Scientist: A lone cysteine sits in a loop at this binding site, on a HIRAN domain-containing protein from Burkholderiaceae.

The target sequence is: MEALYVAWQQPESREWIPVGRLDRHGGIFRFVYTKGAKRASGFRPFGRMVDLDKAYYSDKLFPLFTNRVLTRSRPEFADYFRWTGLPEESMSDPLPILAVTGGLRGTDPIELFAAPVRTEDNKFRVDFFARGLRHVAEPNLRAADELVSGARLFLMHDIQNGFDPFALSLRTSDPSYLVGYCPKYYTKTLYTLLHRDPCGVQVSVKRVNKRAPLSMRLLCSLEADWPEDFAPFVDSDDFAPLASV

The starting minibinder, 74 residues long, is: METEKEVEVPGSLVTEDSDQRLVVVEALNRLGLSSFQYVDRQSAEFDEDGDLIIRIVLYPPEERVRLRIKKEKQ

Predicted starting complex, target first:
Amino acid sequence: MEALYVAWQQPESREWIPVGRLDRHGGIFRFVYTKGAKRASGFRPFGRMVDLDKAYYSDKLFPLFTNRVLTRSRPEFADYFRWTGLPEESMSDPLPILAVTGGLRGTDPIELFAAPVRTEDNKFRVDFFARGLRHVAEPNLRAADELVSGARLFLMHDIQNGFDPFALSLRTSDPSYLVGYCPKYYTKTLYTLLHRDPCGVQVSVKRVNKRAPLSMRLLCSLEADWPEDFAPFVDSDDFAPLASV
Amino acid sequence: METEKEVEVPGSLVTEDSDQRLVVVEALNRLGLSSFQYVDRQSAEFDEDGDLIIRIVLYPPEERVRLRIKKEKQ
């Protein structure tokens, strides 16, 4: 993982705005605010990182991030980690865990996500938990619980979403059930890929966690070829760092 | 040039509590069209007779489909 972005949901507009970026190099963490932090009306700096134009460095992960991962000493940690589908060697590294879970706490308007990275085999590849399962009807939720690893899922523009007309939904086939949504912070990127090659984006079930909270119930894996000239974050100023090294 | 395919869906599939995405999903299931990789939106609007017209594009291959949801009878 190259970088982890911090998105903040503005209360009035409900827009998710990228406000920060975390990266790690040589065991040193760097946090910078992004241009979204100055654009986001009502955004307040995190904790002791009060200067939006400053780069912050630490040999320990900042509290903003560590406070969003279940501690390894908790009895429920084993199930929590299993639900992420991550390899066992990732158990001691909070960044992959935050990338797949989003660092959600339910009590604040913060969501975390990994910057997409071109793989060695030239793929766009992300794992994510299906969003919005609390909003699907009971038959669809049951269909999601009955999915198995490796099952194919299919994308559909959510034409009935009055709050977000560009929401991208996940469905089964034969029969088709609505089983959630793609994370909003990926939708622009996914539409770019789909408009270039509508057949080129593959989604499959990685894990069904029947005993997990809805936010960790359905783990999906999405893959597409990485197109030439594809630059998913360069086309948005909100992601641009406010400070340099 | 390719013409838009038309599919009629009974209004009995639509109730006051019905969700249009459920109607699209049910139409796809009923018509055996559920295996398309991606379903993209064009429009959703009522015509002069009160029928709901939903235009979608299915992939692959690219097919333009007009779903007509008949106005419910009294």

How do they meet?

Colleague: All the structures and binding effects here are computed predictions, with no laboratory measurement behind them. That cysteine, the target's Cys199, touches the binder's Pro60. The binder's second strand pairs with the target backbone at Leu155 and His157, while its first helix lies across Met156 and the loops carrying Ile159 and Ser176. Every residue numbered above 74 belongs to the target.

Scientist: The first step combines Q20E in the first helix, Y38N and D40I in the second strand, and P60N in a loop. What happens?

Colleague: Predicted affinity is lower, so the start remains the current lead. There, Gln20 meets the target's Gln160, Tyr38 rests against Leu155 and Leu194, Asp40 hydrogen-bonds to His157, and Pro60 contacts Cys199. The variant cannot be placed reliably. Losing nonpolar contact may matter, but no single mutation can be blamed.

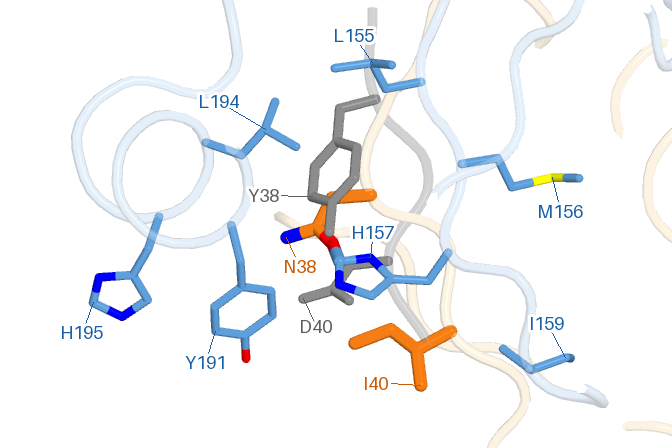
Y38N and D40I near target Leu155, His157 and Leu194, with old side chains gray, new ones orange and target residues blue. Throughout, dashed lines are the polar contacts of just the one model drawn; the description keeps to bonds found in a majority of the models.

Scientist: What about the loop mutations S18Y, S35M and F36Y, with R41P in the second strand?

Colleague: That variant comes out far ahead in the prediction and becomes the current lead, with all four carried forward. Ser18 had no stable contact, whereas Tyr18 makes a backbone hydrogen bond with the target's Gln160. Pro41 keeps the arginine's contacts with His157 and Ile159 and adds Met156, so its compact ring may suit this largely nonpolar patch. Positions 35 and 36 behave much as before.

Elsewhere, the binder's Val24 gains Met156, Val25 gains Leu178, and Gln37 bonds to the Cys199 backbone, although Arg21 loses its salt bridge to Asp158. The credit belongs to the group.

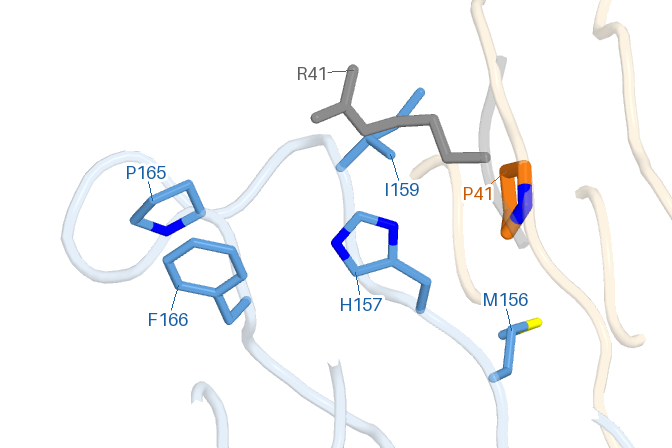
R41P beside target Met156, His157 and Ile159.

Scientist: How does Q37F, in the second strand, fare?

Colleague: Its predicted affinity is much lower. Gln37 pairs with the target's Leu155 backbone and hydrogen-bonds to Arg152 and the backbones of Cys199 and Val201. A phenylalanine side chain cannot make such bonds, which may be why no dependable binding arrangement emerges.

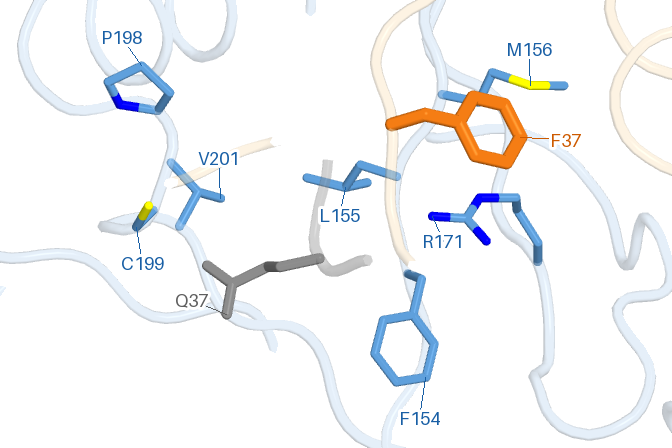
Q37F laid onto the earlier pose, near target Leu155, Cys199 and Val201.

Scientist: And Y18E, in the loop before the first helix?

Colleague: It falls far behind in the prediction. The backbone bond to the target's Gln160 disappears, and Glu18 finds no lasting partner. The binder's Ala44 picks up Ile159, while Gln37 stops resting on Cys199. Glutamate may favor a loop shape less suited to reaching Gln160.

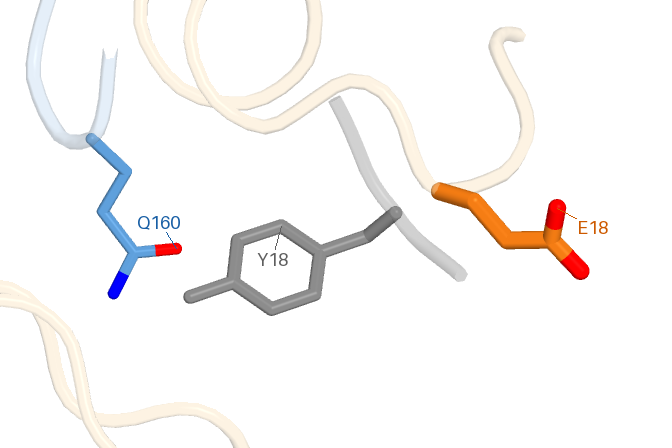
Y18E with target Gln160.

Scientist: What does Y59Q do in the third strand?

Colleague: Predicted affinity is lower. Gln59 touches the target's Pro198, as tyrosine did. Gln37 loses its contacts with Cys199, while Met35 gains Phe154 and Tyr38 gains His195. An aromatic ring may cover proline better than a flexible amide does, though the contacts leave the cause open.

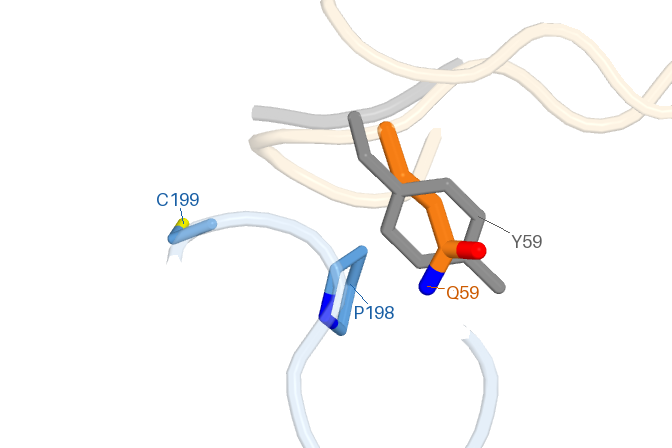
Y59Q beside target Pro198 and Cys199.

Scientist: Suppose the second strand takes Q37L instead.

Colleague: That comes out far behind in the prediction, with no trustworthy placement on the target. Leucine is smaller than phenylalanine but equally unable to replace glutamine's hydrogen bonds to Arg152 and the nearby target backbone. This suggests that the missing amide matters beyond any trouble with a bulky ring.

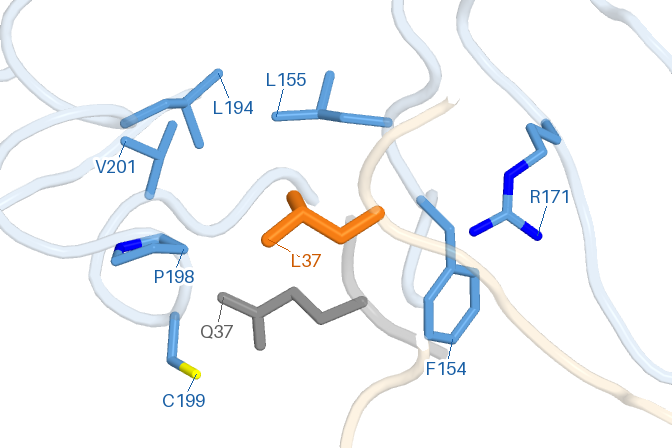
Q37L laid onto the earlier pose, near target Phe154, Cys199 and Val201.

Scientist: What follows from R21L in the first helix?

Colleague: Predicted affinity is far lower. Arg21 lies against the target's Met156, Asp158, Leu178 and Tyr181, and hydrogen-bonds to that tyrosine. With leucine, the binder's position becomes uncertain. Arginine probably fits because it offers both a long stem for packing and a polar tip.

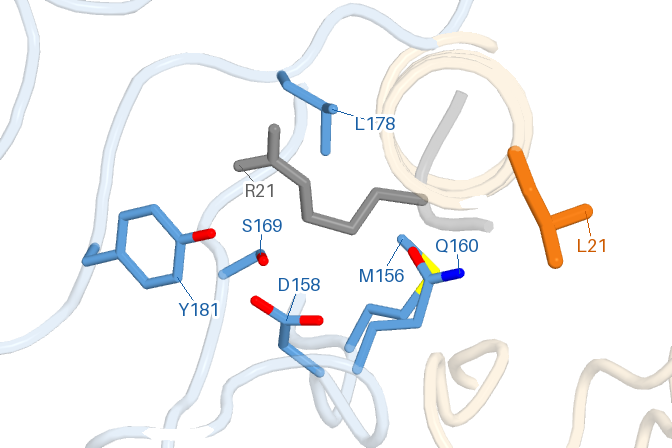
R21L laid onto the earlier pose, among target Met156, Asp158, Leu178 and Tyr181.

Scientist: This step joins N29L in the helix, S34E in the following loop, and Q37D and Y38F in the strand. How does it compare?

Colleague: It comes out behind the current lead in the prediction. Leu29 trades asparagine's bond to the target's Ser176 backbone for packing that includes Met156 and Leu178. Ser34 hydrogen-bonded to Asp174, whereas Glu34 puts a like charge beside it. Asp37 forms a salt bridge with Arg152 but lacks the bonds to Cys199 and Val201, and Phe38 stays against Leu155 and Leu194. Lost bonds and repulsion may outweigh the gains, but the effects are entangled.

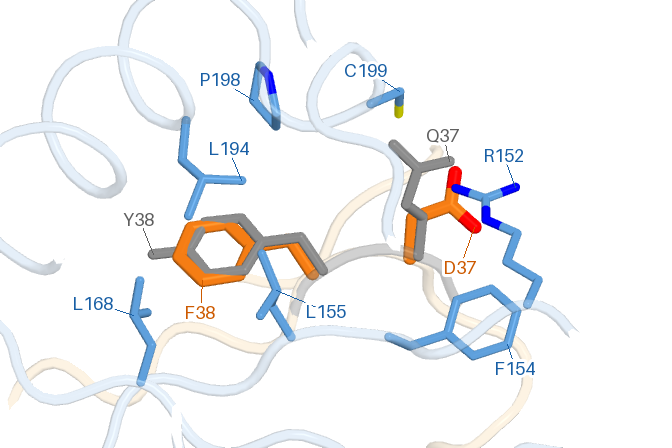
Y38F and Q37D near target Arg152, Leu155 and Leu194.

Scientist: What about L22Y, V25I and L28F along the first helix, together with Y59Q?

Colleague: Predicted affinity is lower for this set. Tyr22 retains the target's Leu178 and adds a bond to the Ala137 backbone. Ile25 exchanges Leu178 for Met156 and Arg171, and Phe28 loses leucine's faint contact with Arg171. Gln59 stays on Pro198, while Gln37 again loses Cys199. Since Y59Q is unfavorable alone, the helix mutations cannot be judged separately.

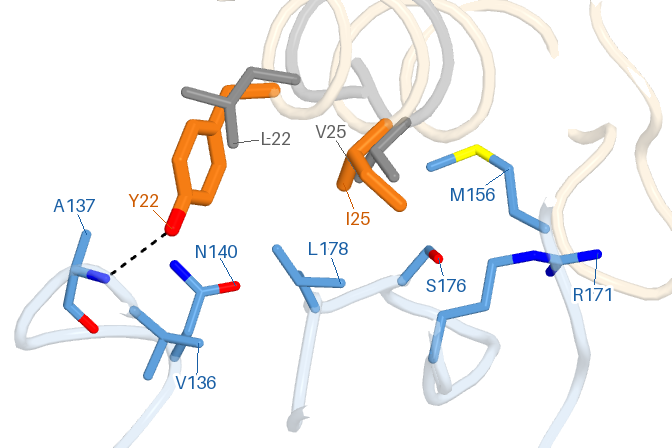
V25I and L22Y near target Ala137, Met156, Ser176 and Leu178.

Scientist: How does the loop take Y18H?

Colleague: The variant ends up behind in the prediction. His18 preserves the backbone bond to the target's Gln160, although Val25 loses Leu178. That bond alone apparently does not account for the preference for tyrosine.

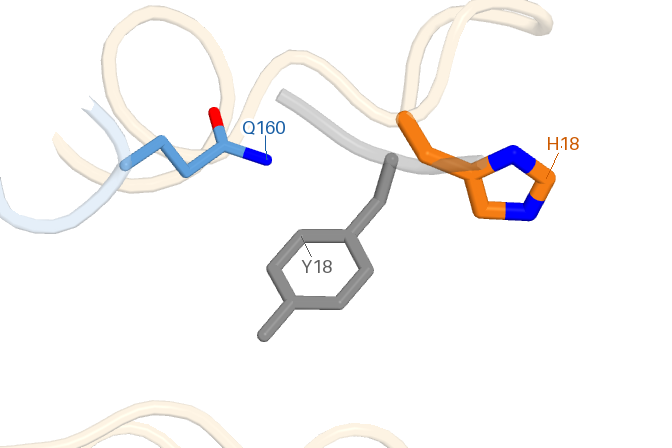
Y18H with target Gln160.

Scientist: And Y18F, D19S and Y36F in the loops, plus Y38R in the second strand?

Colleague: Predicted affinity is much lower, and the complex has no well-defined arrangement. In the current lead, Tyr18 and Tyr36 make backbone bonds with the target's Gln160 and Arg171, and Asp19 only grazes Gln160. Tyr38 sits among Leu155, His157, Leu194 and Pro198. A charge in that mostly nonpolar setting is a plausible problem, but this step does not isolate it.

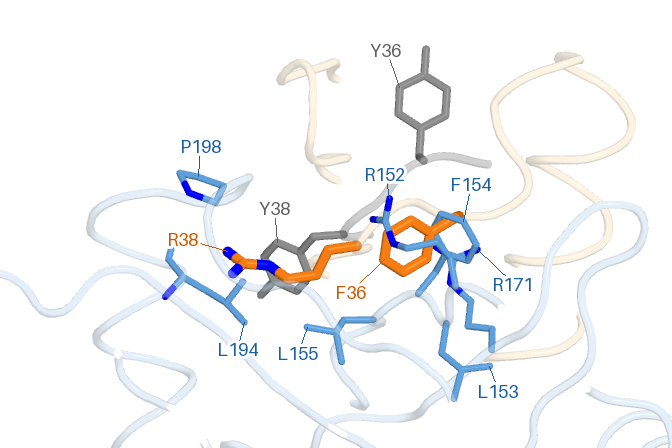
Y38R and Y36F laid onto the earlier pose, near target Leu155, Arg171 and Leu194.

Scientist: Take Q20R in the helix with Q37S, D40Y and Y59E in the strands. Where does that land?

Colleague: Far behind in the prediction. Arg20 still touches the target's Ile159 and Gln160 but loses the backbone bond. Ser37 keeps Arg152 and the strand pairing, yet is presumably too short to reach Cys199 and Val201. Tyr40 replaces a hydrogen bond to His157 with packing, and Glu59 remains on Pro198. Several bonds vanish together, so their individual costs are unknown.

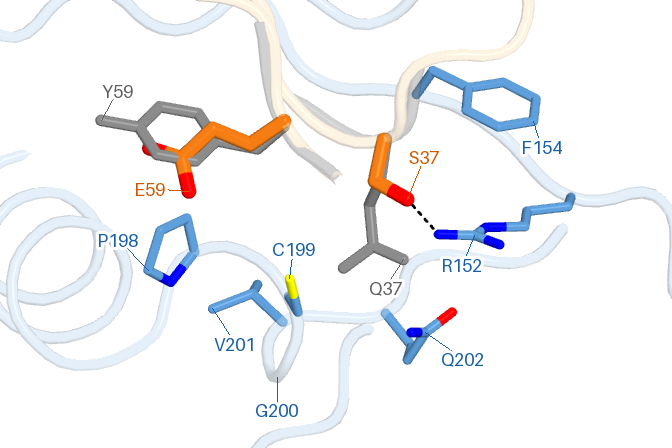
Q37S and Y59E near target Arg152, Pro198, Cys199 and Val201.

Scientist: What is the effect of N29D in the first helix?

Colleague: Predicted affinity is far lower. Like asparagine, Asp29 touches the target's Pro175 and Ser176 and bonds to the Ser176 backbone. Only Val25's contact with Leu178 goes, which hardly explains so large a drop. A negative charge may be costly beside the loop carrying Asp174.

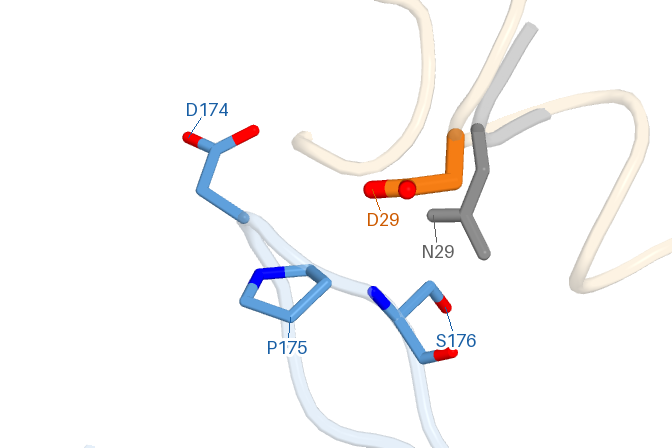
N29D beside target Asp174, Pro175 and Ser176.

Scientist: And Y38I, in the second strand?

Colleague: It comes out far behind in the prediction. Ile38 leaves tyrosine's patch around the target's Leu194, touches Met156 and pairs with the backbones of Leu155 and His157, previously Val39's role. Val39 now meets Leu194, and Gln37 loses its backbone pairing. The strand appears to slip by one residue, suggesting that the aromatic ring helps set its alignment.

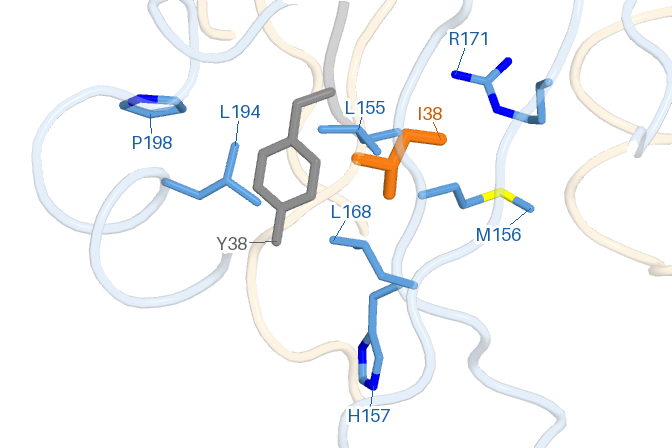
Y38I among target Leu155, Met156, His157 and Leu194.

Scientist: What does the loop mutation Y18R give?

Colleague: Lower predicted affinity. Arg18 merely brushes the target's Gln160, without tyrosine's backbone bond. The binder's Arg21 regains its salt bridge with Asp158, but that seems insufficient to compensate.

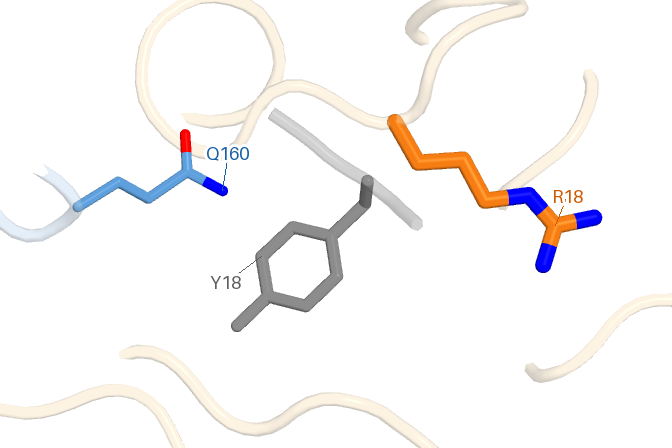
Y18R with target Gln160.

Scientist: How about Q20M in the first helix?

Colleague: Predicted affinity is higher, and this variant becomes the current lead. Met20 keeps glutamine's packing against the target's Ile159 and Gln160, along with the backbone bond to Gln160. Elsewhere, Gln37 stops resting on Cys199. No new partner at position 20 explains the gain, but a flexible nonpolar side chain plausibly suits Ile159 better than an amide.

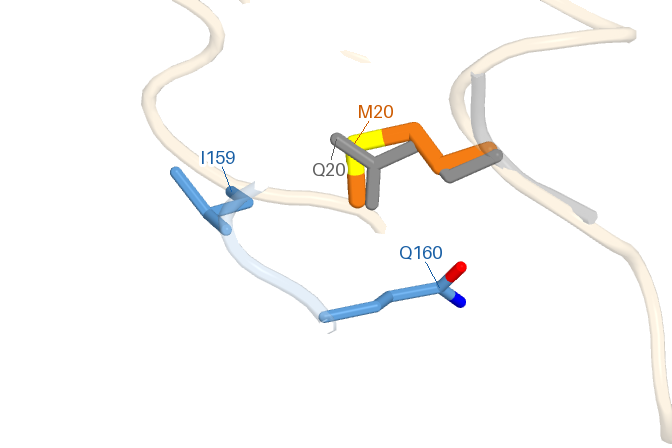
Q20M beside target Ile159 and Gln160.

Scientist: From there, what happens with Y18H in the loop, L28S and N29E in the helix, and Y59R in the third strand?

Colleague: The combination drops far behind in the prediction and cannot be positioned with confidence. It alters residues that meet the target at Gln160, Pro175, Ser176 and Pro198, plus Leu28, which skims Arg171. Y18H was unfavorable alone, and Glu29 repeats the charge of Asp29, so both may contribute.

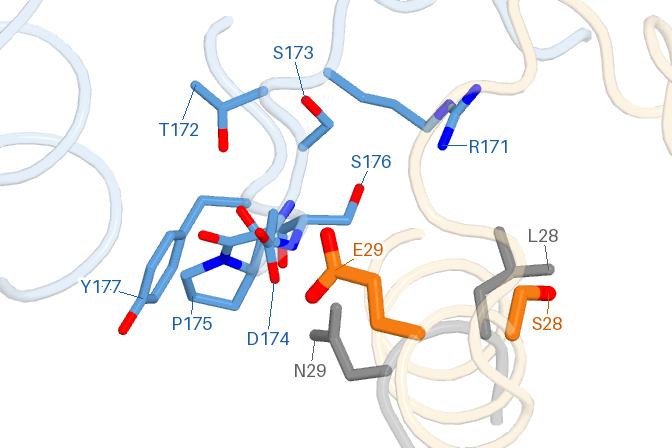
N29E and L28S laid onto the earlier pose, near target Arg171, Asp174, Pro175 and Ser176.

Scientist: And Q37M in the second strand?

Colleague: Predicted affinity is much lower. In the current lead, Gln37 bonds to the target's Arg152 and Gln202 and the backbones of Leu155 and Val201. Met37 instead touches Ile159 as the binder shifts, and Tyr18 loses its bond to Gln160. Methionine is close to glutamine in size, which again points to a need for the polar tip.

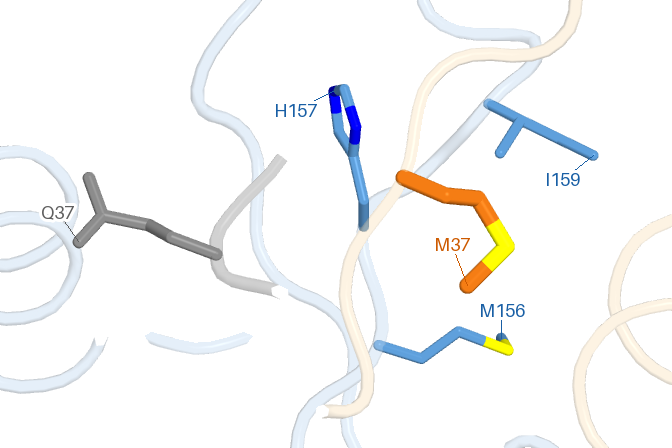
Q37M with the old binder laid onto the new pose, near target Met156, His157 and Ile159.

Scientist: Which design ranks highest overall?

Colleague: The one carrying S18Y, Q20M, S35M, F36Y and R41P. It comes out far ahead of the start in the prediction, with a confidently modelled interface.

Its sequence is: METEKEVEVPGSLVTEDYDMRLVVVEALNRLGLSMYQYVDPQSAEFDEDGDLIIRIVLYPPEERVRLRIKKEKQ

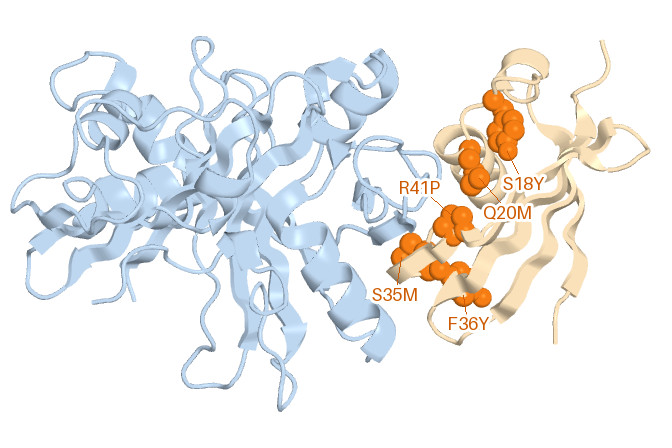
The whole final complex, with the target pale blue, the binder pale orange and side chains that differ from the start as orange spheres.

Scientist: So what does this target want from a binder?

Colleague: The predictions favor a strand that pairs with the target's Leu155 and His157 through binder positions 37 and 39. They favor glutamine at 37 for its hydrogen bonds, and an aromatic residue at 38 facing Leu194. On the helix, they prefer methionine at 20 against Ile159, arginine at 21 reaching Tyr181, and neutral asparagine at 29 beside Ser176. Tyrosine does best among the residues tried at 18, near Gln160, and at 59, on Pro198. Met35, Tyr36 and Pro41 are supported only as part of a group.

The predictions argue against nonpolar replacements at 37, leucine at 21, isoleucine at 38, and negative charge at 18 or 29. Added hydrophobic surface looks most promising where it leaves the hydrogen bonds and the strand alignment intact.